# Reading a Charged Helical Surface: An Antibody Against a Bacterial Coiled Coil

The target was a coiled coil domain-containing protein from Bacteria, and the sequence below may be only one domain of it. The binder was an antibody Fv, the paired variable domains VH and VL.

Target sequence: MNREQYIDNMAAKLKEWNAEVEKLEAKAQRAGTDAKKEISKEIQELRTKKNVAQDKLDDVKEAGEDAWKELQTEAEDAFEDIKSALDNAVNRFEDI

Starting binder: VH: EVQLLESGGGLVQPGGSLRLSCAASGFTIGINYMAWVRQAPGKGLEWVSLLRRFRNTAYYADSVKGRFTISRDNSKNTLFLQMNRLRVEDTAVYFCVRAQYVRWGSYDLWGRGTLVTVSS VL: DIQMTQSPSTLSASVGDRVTMTCRASQTVANYLAWYQQKPGKAPKLLIYQASTLQSGIPSRFSGSGSGTEFTLTISSLQPDDVATYYCQQYADGGTFGLGTKVEIK

Backbone model:
Amino acid sequence: MNREQYIDNMAAKLKEWNAEVEKLEAKAQRAGTDAKKEISKEIQELRTKKNVAQDKLDDVKEAGEDAWKELQTEAEDAFEDIKSALDNAVNRFEDI
Amino acid sequence: EVQLLESGGGLVQPGGSLRLSCAASGFTIGINYMAWVRQAPGKGLEWVSLLRRFRNTAYYADSVKGRFTISRDNSKNTLFLQMNRLRVEDTAVYFCVRAQYVRWGSYDLWGRGTLVTVSS
Amino acid sequence: DIQMTQSPSTLSASVGDRVTMTCRASQTVANYLAWYQQKPGKAPKLLIYQASTLQSGIPSRFSGSGSGTEFTLTISSLQPDDVATYYCQQYADGGTFGLGTKVEIK
């Protein structure tokens, strides 16, 4: 996989996950008081993780051909972190 | 072998200026998030400034915005903190640090620190 | 800003004791939480990052737990070399430190 393909894959995943966060935001607006608090906490954590993942994408873009492969491990860790958190949040609030 | 060494601290009057330097060895400064953290005598730790890797985008604590400028010289593998219009409350040991994972931390490498004293 | 509250401010224990200290954030920081050890006259040293991941080279008697707003650092068997001040730091937004827990030996 070349650098440009790697960047495109990262950007596509972030776009997909942002859409999932928006769905959770909509659930929070429709929820009762207790459920709204729980969903809103998870959304805040997801936004933080999304910002970290976006920073890793920006780092890969800015690193250039000589350095971007050195960033792969930390980028993949950040992307797995948000993916895991998002999957957990979606499952936890599925019935709301 | 991997280390950070700060210099440029000293005694300065309120309103004065100092420039801190942080020489890095064993790694390349320009491909890392680098920051300054300070500790007033007998007090806790306070983040001061962060420089984004690869670019010159900088972030500052509200207490130092407009007065401090973080920068680096990649050819010398050195980070700088230009401190202007110094105040007594800027008195601290200033640590140069490397962030290992995200821009705000965690800090896996610390220099020994350099003391800045702002006093009349 | 996210505020970090550490407790206790001072902790006194015997060699071999299990010691526990806590850190609370004013809002969730997910798992973006680090612990540092600082001895007088020295720079801080990273112990734990991402709430529970042990930094390379740190003895396994140190462990971290928690997520969101409440976090714990544990030393399973206190050693004389562990006399220090311990700081937590959130790095979700802005890199805020707690005020520290000073650990002493009785």

Residues were numbered sequentially along each chain shown. Everything said here about structure and binding came from a structure prediction model; these are reasonable guesses, not measurements.

The site posed a problem of charge. Its helices displayed a crowd of acids, among them D55, D59, E62 and E74, with lysines such as K56 set between them. Greasy footholds were few: V52, A63 and L71. A binder had to pair with the acids, avoid the lysines, and still find something to pack against.

In the starting model, VH did most of this work. Arginines R52, R53, R55 and R103 paired with target acids, F54 packed near A63 and L71, and Y33 hydrogen-bonded to D59. VL added a smaller patch, with T28, A30 and Y32 lying along target residues K41 to V52.

## The first heavy-chain loop, facing D59

The first mutant carried VH Y33K, in the first heavy-chain loop. Carrying Y33K, the binder was predicted to be severely impaired in binding relative to the starting design. Y33 had hydrogen-bonded to target D59; with lysine there, the model no longer settled on a reliable placement, so no new contacts could be read. A positive charge near an acid sounds attractive, but lysine has no aromatic ring, and that loss may have mattered more. The starting design remained the best so far.

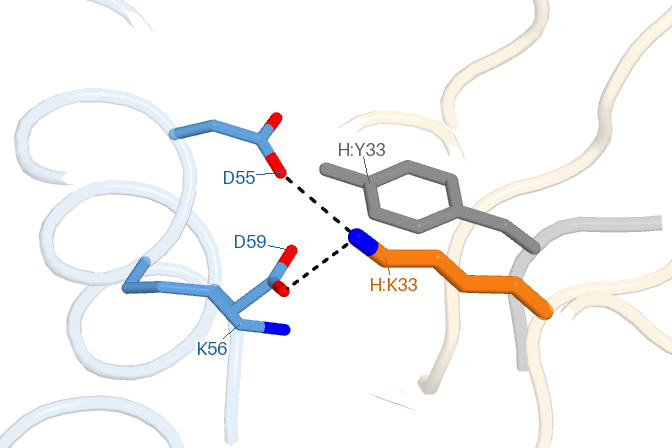
Close-up of VH Y33K with target residues D55, K56 and D59; the old side chain is gray, the new one orange and the target's residues blue. Each close-up shows one of several predicted models, with close polar atoms joined by dashes; the description keeps to bonds found in a majority of the models.

The next mutant placed threonine at the same position, VH Y33T. The predicted interaction between the target and the Y33T variant suffered, though less drastically than with lysine. T33 kept a hydroxyl group but made no lasting contact of its own, and the bond to D59 was gone. Nearby, VH R52 gained a hydrogen bond to the backbone of target D55 and lost its salt bridge with E62. Threonine was probably too small to replace tyrosine. The starting design was kept again.

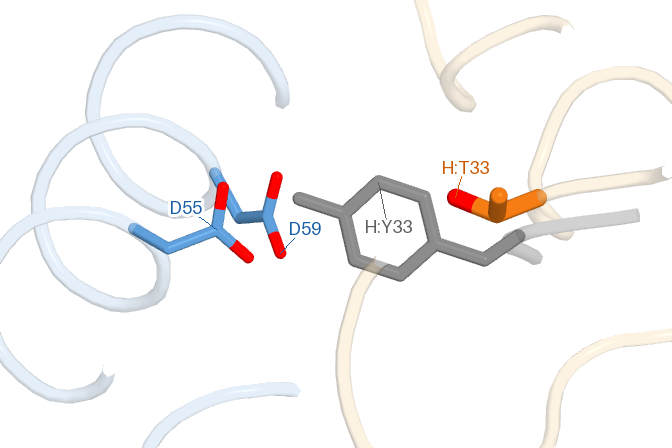
Close-up of VH Y33T with target residues D55 and D59.

## The light-chain edge, and the loop across from it

Attention then moved to VL A30R, in the first light-chain loop. The grip of the A30R variant on the target was predicted to loosen greatly. A30 had packed on target E45, and with arginine in its place the modelled complex lost any dependable arrangement. Opposite charge alone would have argued for arginine beside E45, so the likelier difficulty was bulk where a small alanine had sat. The substitution was not carried forward.

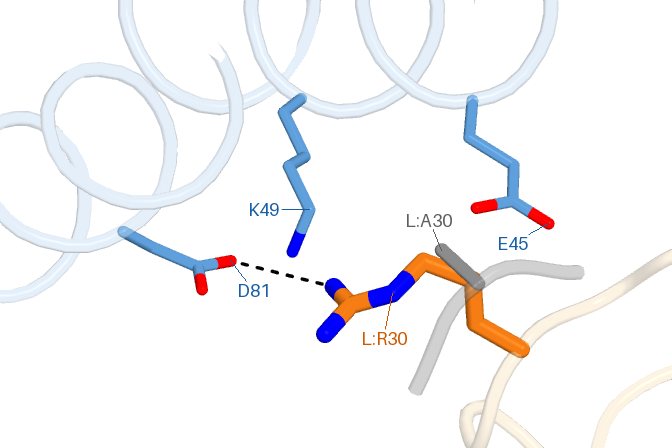
Close-up of VL A30R with target residues E45, K49 and D81.

A double mutant followed, combining VH Y101H, in the third heavy-chain loop, with VL A30F. It seems that Y101H and A30F together, when placed in the best design so far, were highly unfavorable to predicted binding. Before the change, the backbone of Y101 hydrogen-bonded to target K56 while its side chain packed on E74, and A30 touched E45. Afterward neither position could be placed with confidence. Phenylalanine, like arginine, is far larger than alanine, so crowding at position 30 is a fair suspicion, but the pair cannot be separated. The starting design still stood.

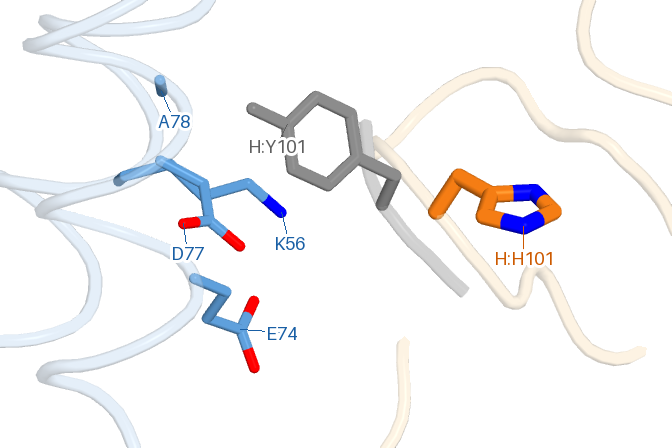
Close-up of VH Y101H with target residues K56, E74, D77 and A78.

VL D93E came next, in the third light-chain loop. When D93E was introduced into the best design so far, predicted binding to the target improved. The contacts did not explain why: neither the aspartate nor the glutamate held a steady contact with the target. The substitution kept the negative charge and lengthened the side chain slightly, and more than that cannot be said. D93E was carried forward, giving a new best design.

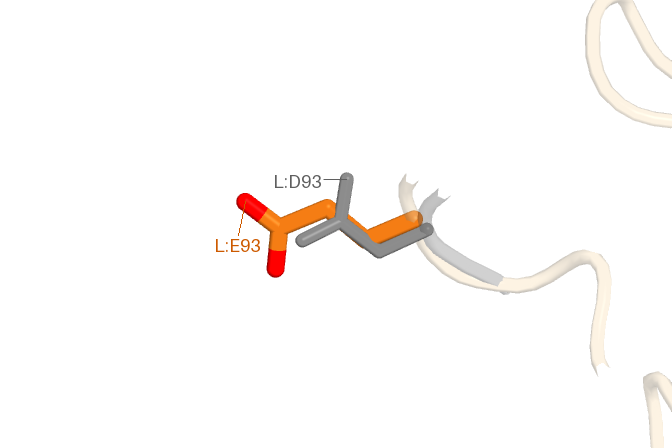
Close-up of VL D93E, with no target residue close enough to be drawn.

## The third heavy-chain loop, around D55 and V52

On that background, a mutant combined VH Y101I and VH R103Y, both in the third heavy-chain loop. Carrying Y101I and R103Y, the binder was predicted to be severely impaired in binding relative to the best design so far. Y101 had offered its backbone to target K56, and R103 had formed a salt bridge with D55. The new model gave no trustworthy position for either replacement. Tyrosine cannot supply arginine's positive charge, so losing the partner of D55 was a plausible cause, although Y101I may have contributed. Neither change was kept.

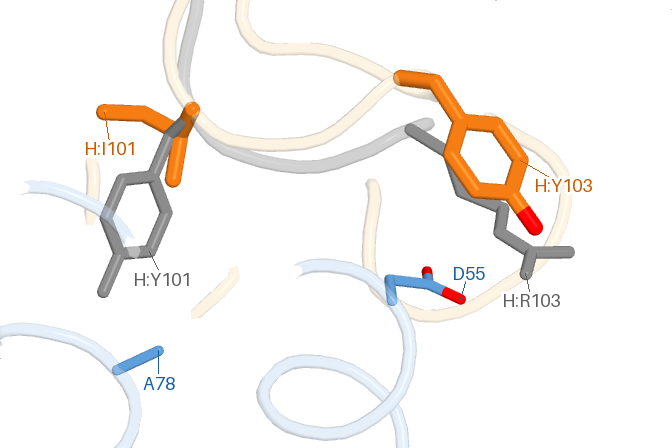
Close-up of VH Y101I and R103Y with target residues D55 and A78.

The following mutant, VH F54L, returned to the second heavy-chain loop. The predicted interaction between the target and the F54L variant suffered. F54 had packed on target D59, E62, A63 and L71; L54 still reached the first three but lost L71. Elsewhere, Y33 no longer packed on D59, and R52 lost its salt bridge with E62. Leucine is smaller than phenylalanine and has no aromatic ring, which probably left the greasy part of the site less well covered. The D93E design remained the best so far.

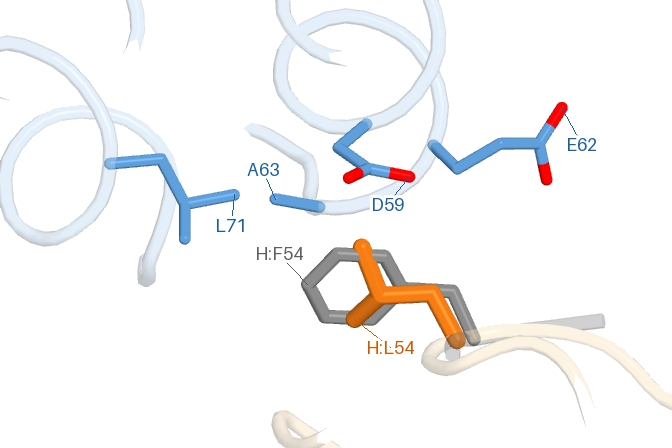
Close-up of VH F54L with target residues D59, E62, A63 and L71.

Back in the third loop, VH V102W exchanged a modest side chain for a large aromatic one. The grip of the V102W variant on the target was predicted to tighten. V102 had packed on target V52 alone, whereas W102 covered N51, V52 and D55. Two neighbors also gained contacts: Y33 formed a hydrogen bond to D55, and Y101 packed on V52. The larger surface of tryptophan was the likely benefit. V102W joined D93E in the new best design.

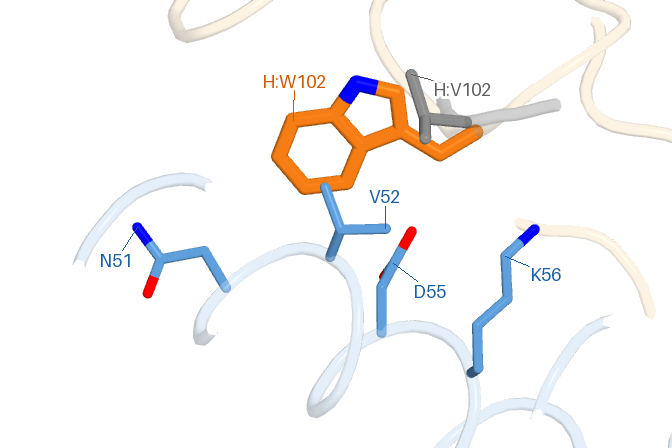
Close-up of VH V102W with target residues N51, V52, D55 and K56.

## Tyrosines and charges on both chains

The next mutant paired VH Y33F with VL Y32R, touching the first loop of each chain. It seems that Y33F and Y32R together, when placed in the best design so far, were highly unfavorable to predicted binding. Y33 had hydrogen-bonded to target D55 and D59, and VL Y32 had packed on T48 and V52; after the change, the model offered no pose secure enough to interpret. Phenylalanine keeps the ring but lacks the hydroxyl, and arginine brings a positive charge close to target K49. Either could have hurt, and nothing here tells them apart. The best design was unchanged.

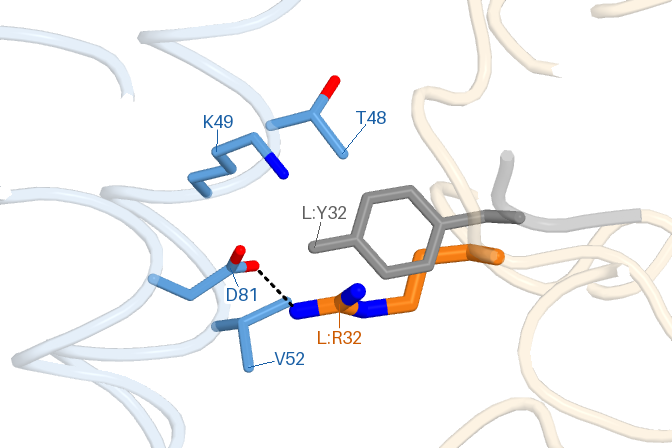
Close-up of VL Y32R with target residues T48, K49, V52 and D81.

VH R103K then tested one positive side chain in place of another. When R103K was introduced into the best design so far, predicted binding to the target held about steady. R103 had made a salt bridge with target D55, and K103 made the same one. Positive charge was probably the essential feature here, and both residues provide it. With no clear gain, R103 stayed.

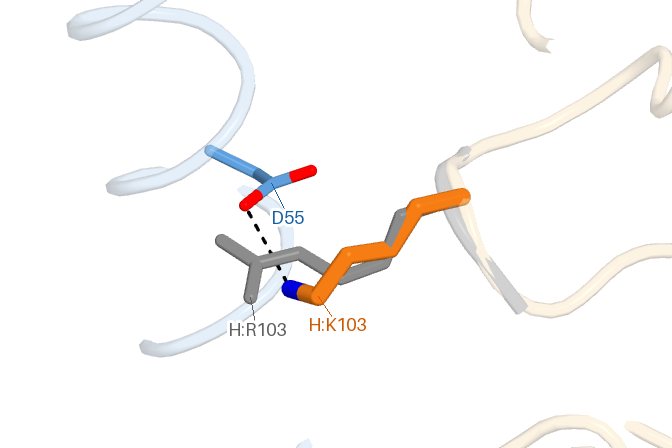
Close-up of VH R103K with target residue D55.

Another double mutant joined VH I31R, in the first heavy-chain loop, with VL Q27T, in the first light-chain loop. Carrying I31R and Q27T, the binder was predicted to be improved in binding relative to the best design so far. I31 had made no steady contact, while R31 formed a salt bridge with target E70. VL position 27 changed little, with either residue only grazing Q44. There was a cost too, as R52 lost its salt bridge with E62. The new charge pair offers a reasonable explanation, but Q27T was never tried alone. Both substitutions were carried forward, alongside D93E and V102W.

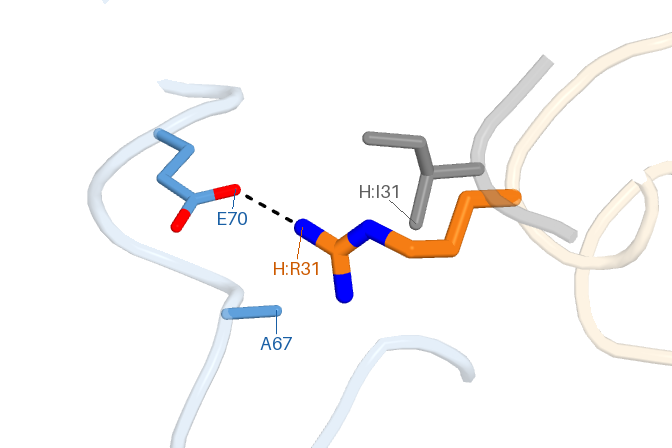
Close-up of VH I31R with target residues A67 and E70.

The next mutant replaced two of those newer residues at once, with VH R31G and VH W102S. The predicted interaction between the target and the variant carrying R31G and W102S suffered greatly. The salt bridge from R31 to target E70 disappeared, as did the packing of W102 on N51, V52 and D55. R52 regained its salt bridge with E62, evidently too little to compensate. Glycine has no charge to offer and serine little surface, but how the damage divided between them is unknown. R31 and W102 were both retained.

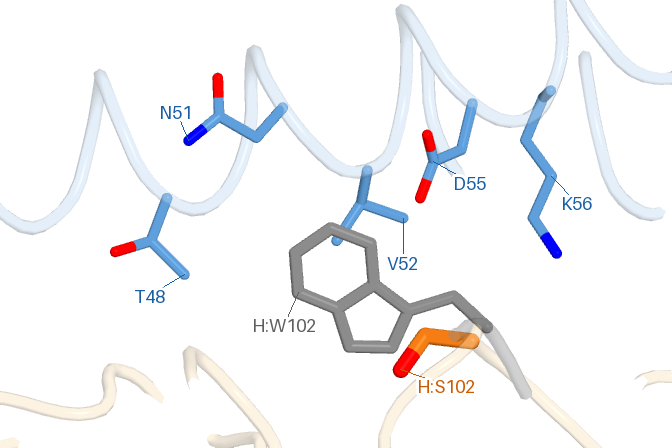
Close-up of VH W102S with target residues T48, N51, V52, D55 and K56.

## The second heavy-chain loop, from D59 to L71

A further double mutant combined VH R53S with VL T27I. The grip of the R53S and T27I variant on the target was predicted to loosen greatly. R53 had formed salt bridges with target D59 and E74 and packed on D59, despite sitting near the like charge of K56. T27 had made only a faint contact with Q44. After the change, neither new side chain had a location that could be relied upon. Serine cannot replace arginine's charge, which makes R53S the natural suspect, though T27I was not ruled out. The best design so far stayed in place.

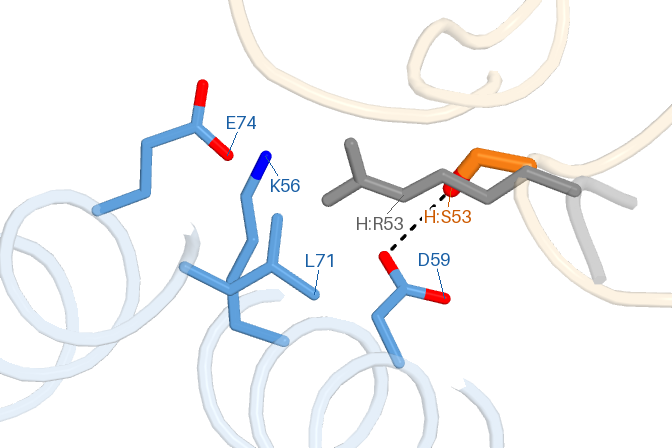
Close-up of VH R53S with target residues K56, D59, L71 and E74.

Position 54 then came up again, with VH F54W alongside VL T28I. It seems that F54W and T28I together, when placed in the best design so far, were unfavorable to predicted binding. W54 kept its packing on target E62, A63 and L71 but lost D59. On the light chain, T28 had packed on K41, Q44 and E45 and hydrogen-bonded to E45; I28 kept only K41 and Q44. Isoleucine's side chain cannot hydrogen-bond, so a polar link was probably missed, but the share owed to each substitution remains open. Neither was adopted.

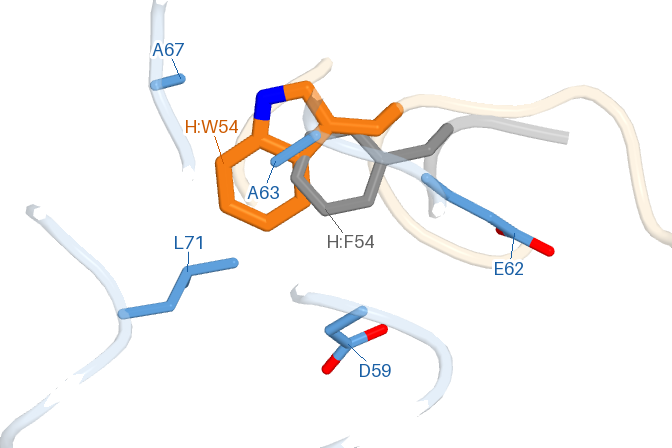
Close-up of VH F54W with target residues D59, E62, A63, A67 and L71.

The next mutant was VH Y33G, which removed the side chain at position 33. When Y33G was introduced into the best design so far, predicted binding to the target declined. Y33 had both hydrogen-bonded to and packed on target D59, and G33 held no steady contact. R52 picked up a salt bridge with D58, which did not make up the difference. Glycine simply has no side chain with which to fill the space. Y33 was kept.

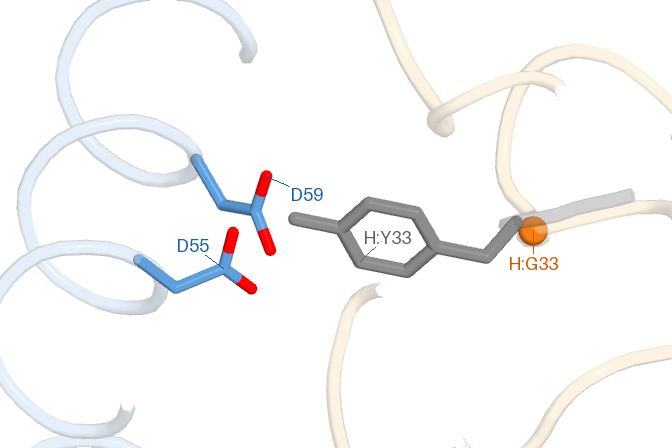
Close-up of VH Y33G with target residues D55 and D59.

## What this target wants from a binder

The overall best was therefore the design carrying VH I31R and V102W with VL Q27T and D93E. It was predicted to bind far better than the starting design, though whether it binds in reality is unknown.

Final binder: VH: EVQLLESGGGLVQPGGSLRLSCAASGFTIGRNYMAWVRQAPGKGLEWVSLLRRFRNTAYYADSVKGRFTISRDNSKNTLFLQMNRLRVEDTAVYFCVRAQYWRWGSYDLWGRGTLVTVSS VL: DIQMTQSPSTLSASVGDRVTMTCRASTTVANYLAWYQQKPGKAPKLLIYQASTLQSGIPSRFSGSGSGTEFTLTISSLQPDDVATYYCQQYAEGGTFGLGTKVEIK

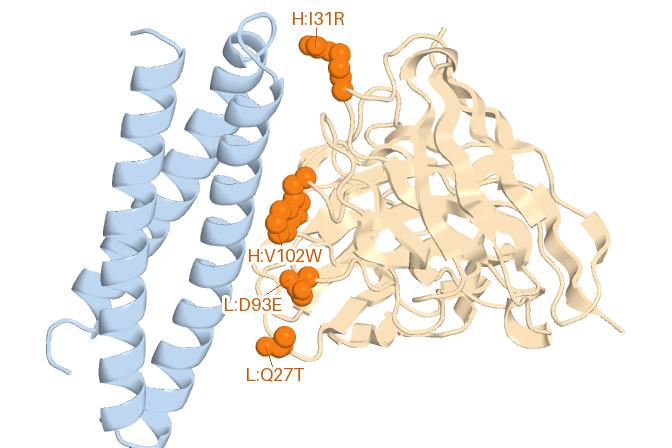
The whole final complex, with the target in pale blue, the binder in pale orange, and the side chains that differ from the start as orange spheres.

The predictions favor a binder that meets the acids with positive charge, mostly from VH. At position 103, arginine and lysine served about equally well opposite D55. At 53, arginine looked valuable for reaching D59 and E74, although its loss was only seen together with another change. Arginine at 31 gave E70 a partner, with the same caution. Charge was no cure-all: lysine at 33 was predicted to be much worse than tyrosine.

They also favor aromatic side chains at three heavy-chain positions. Tyrosine suited 33, where lysine, threonine and glycine each fell short on their own; phenylalanine failed only in company, so the value of the hydroxyl is unproven. Phenylalanine suited 54, with leucine weaker and tryptophan unresolved. Tryptophan at 102 outdid valine by covering more of the surface around V52.

On VL, the predictions favor keeping position 30 small beside E45, since arginine was poor there and phenylalanine did badly in a pair. Threonine at 28 and tyrosine at 32 are sensible to keep, though their replacements were never tested alone. The gain from glutamate at 93 is best treated as a prediction without a visible cause. What to avoid, then, is bulk at VL 30, shrinking the aromatic residues at VH 33 and 54, and giving up the positive charge that faces D55.